# Reshaping an antibody against trigger factor

Our target is the FKBP-type PPIase domain of trigger factor from Mycobacterium marinum: GDFISIDLSAAVDGEDVPNAAAEGLSHEVGSGRLIAGLDDAVVGLSVDESRVFTAKLAAGDHAGRDAEVTVTVKSVKERELP

Our starting binder is an antibody Fv: VH: QVQLQQSGPRLVRPSQTLSLTCAISGDSISSSGIAWSWIRQSPSRGLEWLGRTYYHSKWNNDYAVSVKSRITVNPDTSRNQFTLQLNSVTPEDTALYYCARVDIRYGYFDIWGQGTLVTVSS VL: QSALTQPASVSGSPGQSITISCTGTSSDFGGLYTVSWYQQHPDKAPKVLLYEDSKRPSGVSSRFSGSKSGNTASLTISGLQAEDQADYHCSSSGYFPLAVFGGGTKLTVL

Structure prediction before any mutation:
Amino acid sequence: GDFISIDLSAAVDGEDVPNAAAEGLSHEVGSGRLIAGLDDAVVGLSVDESRVFTAKLAAGDHAGRDAEVTVTVKSVKERELP
Amino acid sequence: QVQLQQSGPRLVRPSQTLSLTCAISGDSISSSGIAWSWIRQSPSRGLEWLGRTYYHSKWNNDYAVSVKSRITVNPDTSRNQFTLQLNSVTPEDTALYYCARVDIRYGYFDIWGQGTLVTVSS
Amino acid sequence: QSALTQPASVSGSPGQSITISCTGTSSDFGGLYTVSWYQQHPDKAPKVLLYEDSKRPSGVSSRFSGSKSGNTASLTISGLQAEDQADYHCSSSGYFPLAVFGGGTKLTVL
């Protein structure tokens, strides 16, 4: 349920995929919306901690290939209720 | 001219498996850079992507989280077609089902089938 | 589970310009995703108008233009014509999966 701000980068066989990288993304933990495996990868991370996980690319010249995705938690925001 | 022709039953009973077929003409199901998708549309949920199959070094599948436990999309290279199977359907699966072609490089649906309205009821 | 917000309806007169918005979160529109737009006439399948935020496929009129800024994408239709009366859908998709659609906008040409 909590929202986090994250940075992502991705590589295939050690080569960066710059179009699959982003900074300052807002993500609702547990939503399953951004990348398969992301919610599991962020469990237990503190601010400025990173984890590498594998996710299949859905687009681009490397579509269908596994990428090594690095996620870094930049901030954590609790869900605001009305 | 690429065309997608859909077929399959229009009435399915609750708890059964919904099965639809999309036949491809003017292109190959194994074409590089192309994915083959299923999308459904209902008044309450609008357009909803369900899943896709494509060939890139091997056959690959991607499925929407909402249906991942119940969906299979299978290629049939000998007939140049692909299928949707959705298990354990309920009336909430009533929708107009489309197959669609995706250029994987750009991620948009450039060719759509004609649509098949599937009603799930007793 | 609609993830992208569109107005339910918009209207305009022949010859005018109109804009349809599509708003998401940074998870929907950050650097990982691009927006596409589809036109759907009654009883017809959707037809792509724009992809990668603003690019037109071959055969789509230059009257259709698109932009994206922050978490909002816009489709602009200039020189509005009666045949433009249709439903319009936005979608986000990207390098990691899940195409997500907006709820759709009915355009009425008065």

I'll mark antibody residues HC for the heavy chain and LC for the light, numbered sequentially along each chain.

The site combines hydrophobic target residues, including L8, I35, L57 and V69, with loops rich in alanine and glycine, notably A58 through G64. At the outset, LC F96 lies against the hydrophobic patch, LC Y95 spans the loops around target N19 and A59, and the heavy chain meets target A63 and G64.

All structures and binding effects here are computed predictions, with nothing measured. Each round changes the parent sequence, meaning the best design so far.

## HC R52Y/I104N

I'd call HC R52Y/I104N a loser for predicted binding. In the parent sequence, HC R52 hydrogen-bonds to the backbone of target A58, while HC I104 rests on target A59 and A63 and pairs with the G60 backbone. Neither replacement can be placed reliably, and we cannot divide the blame. Both are dropped.

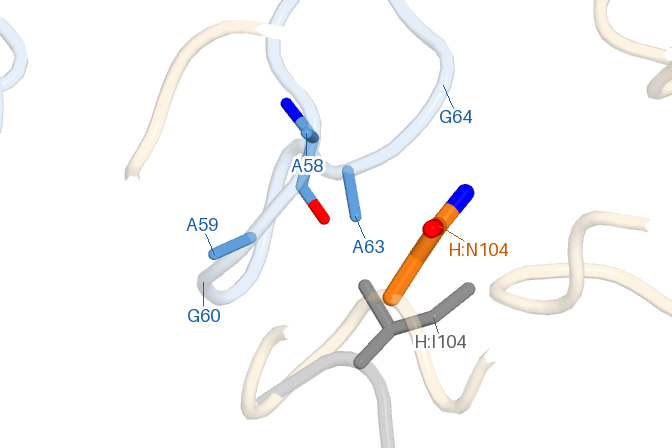
HC I104N is shown near target A59, G60 and A63, with the old side chain gray, the new one orange and the target's residues blue. These views use one predicted model apiece and draw its polar contacts as dashes; the discussion ignores those that don't recur across predictions.

## LC T34Y

Predicted binding with LC T34Y improves, so we keep it. Neither threonine nor tyrosine at this CDR-L1 position touches the target consistently at this stage, and LC L32 loses contact with target L25. The contacts don't explain the gain.

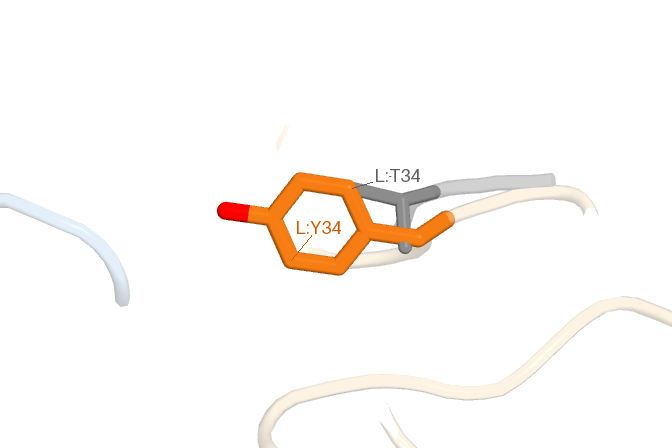
LC T34Y is shown with no target residue close enough to draw.

## LC P97I

With LC P97I, the binder is predicted to bind more strongly than the parent sequence, and the change stays. This CDR-L3 proline lies against target A58, whereas isoleucine reaches target L34 and leaves A58 to LC L98. The new hydrophobic pairing may outweigh the losses, which include the salt bridge from LC D28 to target R33.

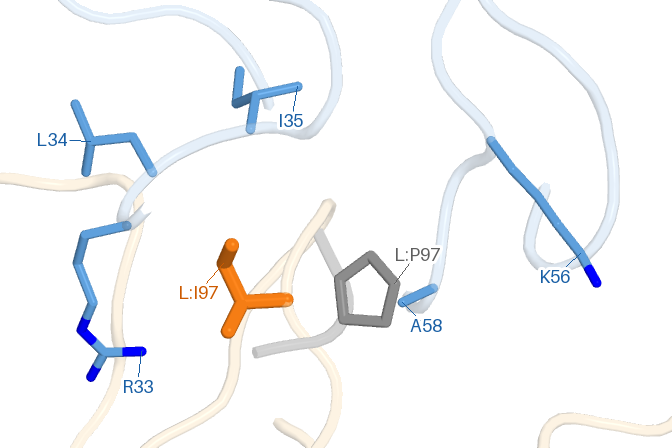
LC P97I appears with target R33, L34, I35 and A58.

## HC I104M / LC L32Y

In the modelled complex, HC I104M / LC L32Y binds far more favorably, and both changes carry forward. The CDR-H3 methionine keeps contact with target A63, while the backbone hydrogen bond to target G60 passes to HC R105. LC L32 lies against target L8, A22 and L25, but its replacement meets target N19. The whole binder shifts, so neither change earns sole credit.

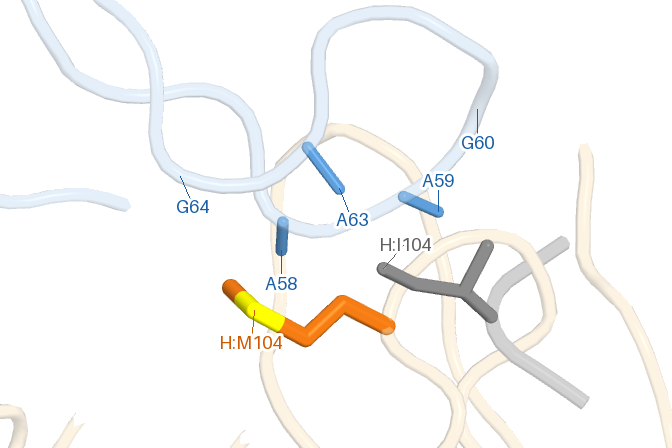
HC I104M appears beside target A59, G60 and A63.

## LC G94M

With LC G94M, the binder is expected to hold the target far less firmly, so glycine stays. It only grazes target A58 and A59, and methionine finds no dependable placement. My inference is that CDR-L3 needs glycine's small size or backbone freedom here.

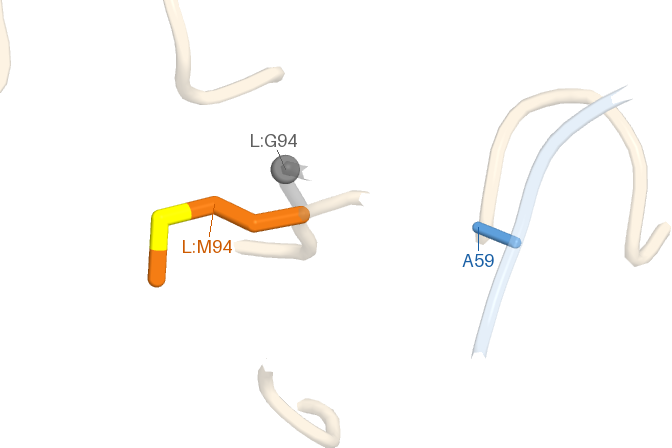
LC G94M appears beside target A59.

## LC F96V

I'd call LC F96V a heavy loser for predicted binding. Phenylalanine nestles among target L8, S9, A10, A20, A21, I35, L57 and V69. Valine preserves the backbone hydrogen bond to I35 but reaches only L8 and I35. It is probably too small to fill this hydrophobic pocket, and we keep the ring.

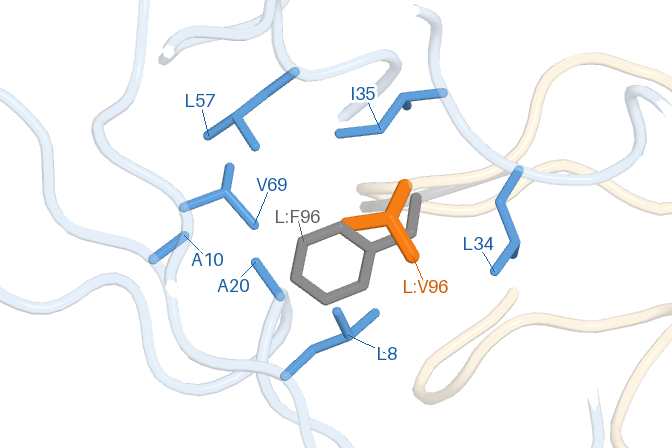
LC F96V appears among target L8, A20, I35, L57 and V69.

## LC S93V

Computed binding with LC S93V holds about level. Serine skims target A58 and A59, and valine settles against both. The closer fit brings no evident benefit, so the parent sequence stands.

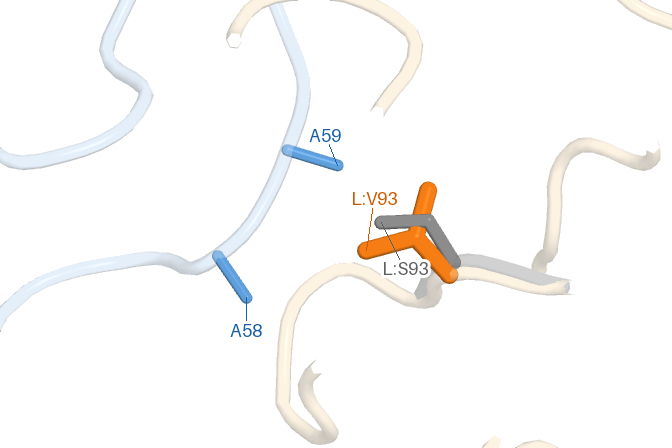
LC S93V appears with target A58 and A59.

## HC R105Y / LC Y95L

The HC R105Y / LC Y95L binder is predicted to bind far more weakly. HC Y105 still touches target G60 but lacks arginine's backbone bond there and its salt bridge to target D61. LC L95 retains target N19 and A20 but stops covering A59 and G60. Either loss could matter, and we keep neither change.

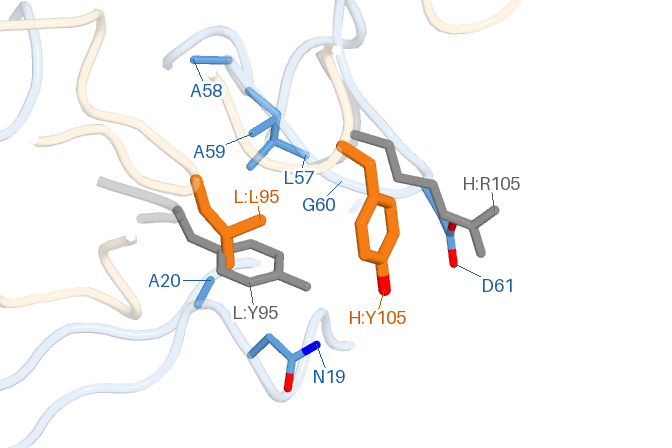
LC Y95L and HC R105Y appear with target N19, A59, G60 and D61.

## LC Y95L

In the modelled complex, LC Y95L alone binds far less favorably and is discarded. Its backbone bonds to target A59 as well as A58, yet the packing on A59 and G60 again disappears. This change is therefore enough for a large loss. A flat ring probably covers these small residues better than a branched chain can.

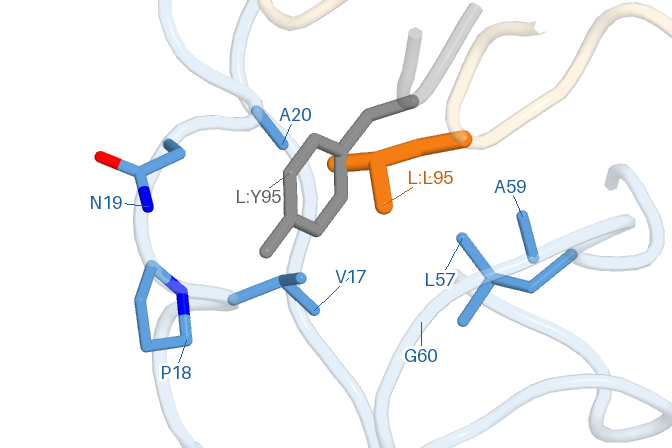
LC Y95L appears with target N19, A20, A59 and G60.

## HC H56S / LC Y95R

With HC H56S / LC Y95R, the predicted hold is far less firm, and both are dropped. In CDR-H2, serine gives up most of histidine's contact with target R65. LC R95 adds a hydrogen bond to the target N19 backbone but, like leucine, loses the packing on A59 and G60. That fits a need for the ring, although serine may contribute.

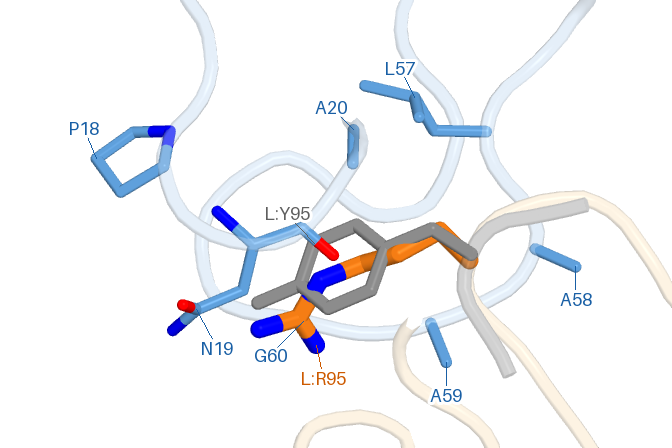
LC Y95R appears near target N19, A20, A59 and G60.

## HC R105D

I'd call HC R105D a predicted loser, so arginine remains. The backbone bond to target G60 survives, but the packing there and the salt bridge to target D61 go. Putting a negative charge near another aspartate is a plausible cost.

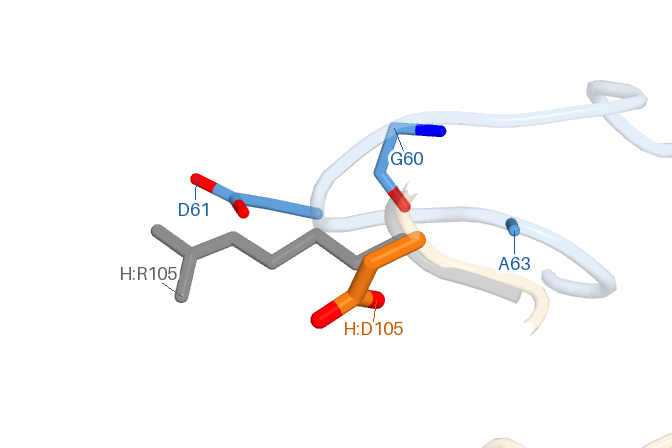
HC R105D appears with target G60, D61 and A63.

## LC G30K/G94R

Predicted binding with LC G30K/G94R worsens sharply, and both glycines stay. LC G30 brushes target A22, L25 and L34, while lysine finds no lasting partner. LC R94 reaches target L34, but its neighbors suffer: LC Y95 loses target A59 and LC F96 loses target L8. Bulk at LC 94 may again disturb the loop, though this pair cannot establish that.

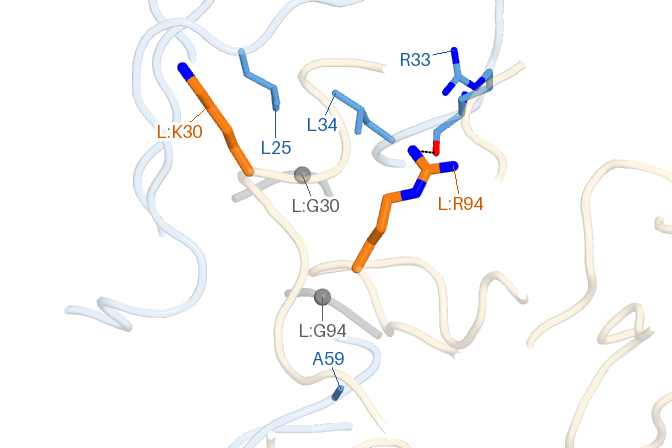
LC G30K/G94R appears with target L25, R33, L34 and A59.

## HC H56D / LC Y32Q

The HC H56D / LC Y32Q binder is computed to bind more weakly and is set aside. Despite its complementary charge, aspartate only skirts target R65, where histidine makes solid contact. Glutamine likewise keeps little of tyrosine's contact with target N19. Either could account for the decline.

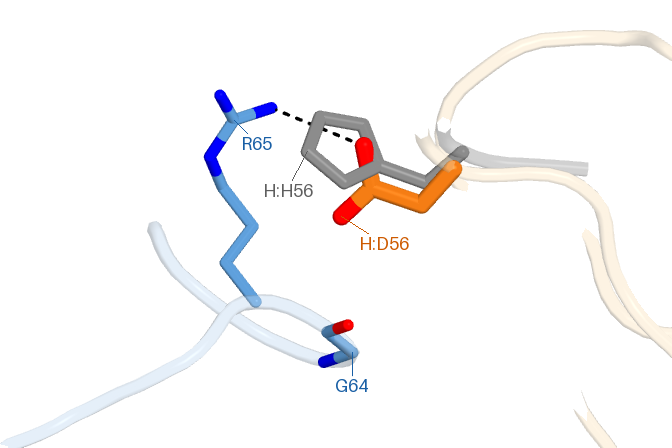
HC H56D appears beside target G64 and R65.

## LC Y32M

In the modelled complex, LC Y32M binds far less favorably, so we retain tyrosine. Methionine only grazes target N19 and A21, and LC F96 loses A21. As with glutamine, a flexible chain seems a poor substitute for a broad ring against N19.

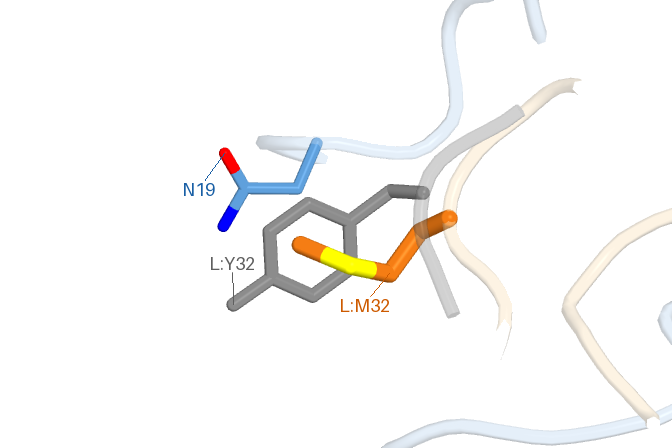
LC Y32M appears beside target N19.

## HC R105K / LC A99G

With HC R105K / LC A99G, the binder is expected to hold far less firmly, and neither change stays. Lysine reproduces arginine's contacts with target G60 and D61, and neither residue at LC 99 steadily meets the target. Direct contacts leave this unexplained. LC F96 does lose target S9 and A21, so perhaps the new glycine loosens CDR-L3, but we cannot clear lysine.

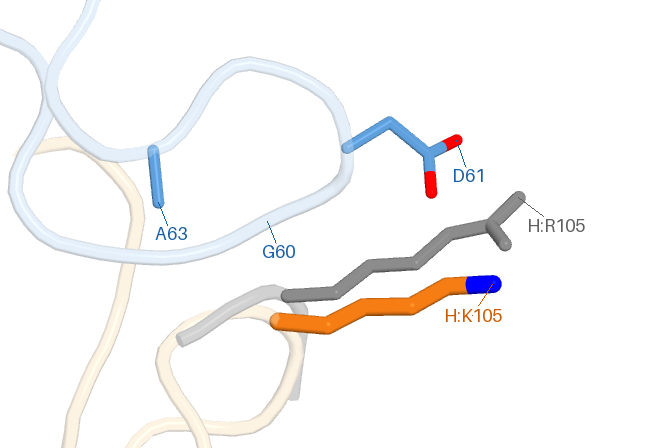
HC R105K appears with target G60, D61 and A63.

## LC S93L

I'd call LC S93L a heavy loser for predicted binding, and serine stays. Where serine skims target A58 and A59, leucine brushes only A59. HC R105 loses its salt bridge to target D61, and LC F96 loses target S9 and A21. Since valine is tolerated, leucine may exceed the available room.

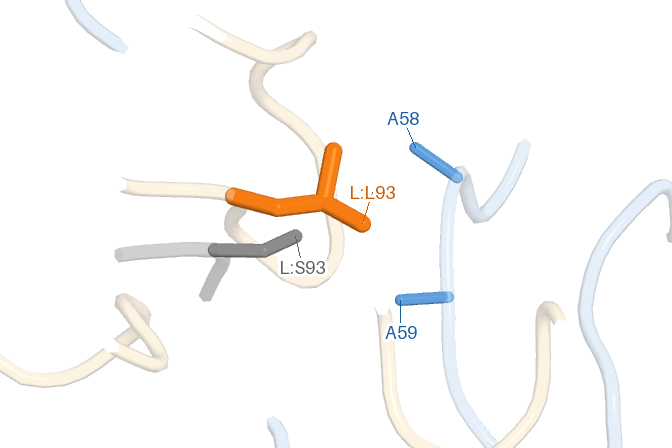
LC S93L appears with target A58 and A59.

## HC H56W

Predicted binding with HC H56W holds about steady. Tryptophan leans on target R65 as histidine does, suggesting either ring will serve. The parent sequence is unchanged.

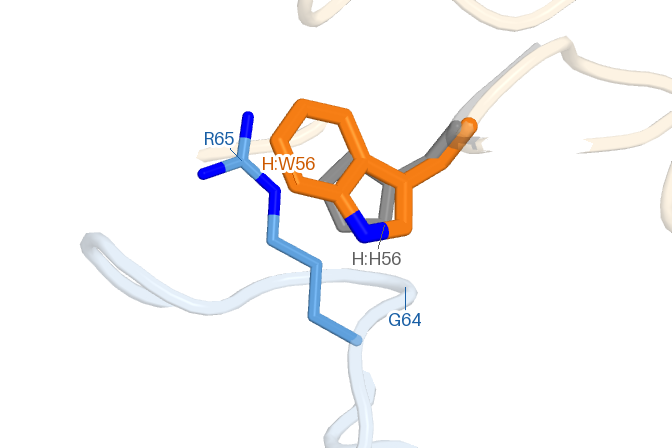
HC H56W appears beside target G64 and R65.

## HC I104M with LC L32Y/T34Y/P97I

The best design carries these four changes. It is predicted to bind far better than the start, with a confidently modelled interface: VH: QVQLQQSGPRLVRPSQTLSLTCAISGDSISSSGIAWSWIRQSPSRGLEWLGRTYYHSKWNNDYAVSVKSRITVNPDTSRNQFTLQLNSVTPEDTALYYCARVDMRYGYFDIWGQGTLVTVSS VL: QSALTQPASVSGSPGQSITISCTGTSSDFGGYYYVSWYQQHPDKAPKVLLYEDSKRPSGVSSRFSGSKSGNTASLTISGLQAEDQADYHCSSSGYFILAVFGGGTKLTVL

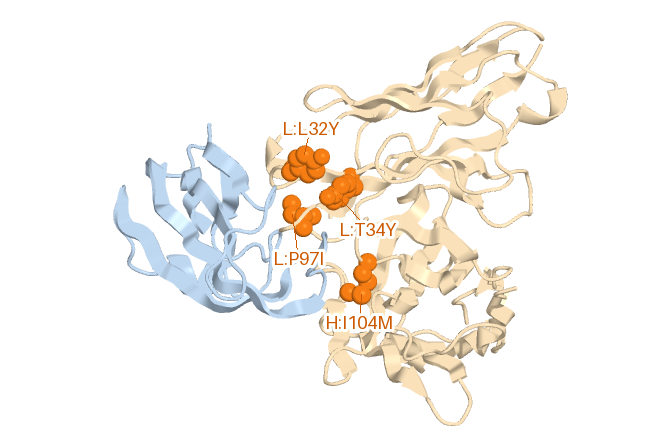
The final complex shows the target in pale blue and the binder in pale orange, with changed side chains as orange spheres.

So what does this target want? The predictions favor aromatic rings at the heart of the interface: LC F96 in the hydrophobic pocket, LC Y95 across target A59 and G60, and LC Y32 against target N19. Around them, they favor hydrophobic LC I97 on target L34, positive HC R105 beside target D61, and LC Y34, which ends up against target A59. HC M104 rests on target A63, though its own contribution is never isolated, and HC 56 accepts histidine or tryptophan.

The predictions argue against swapping those central rings for nonaromatic side chains, reversing the charge at HC 105, or crowding CDR-L3. They favor keeping glycine at LC 94 and nothing larger than valine at LC 93.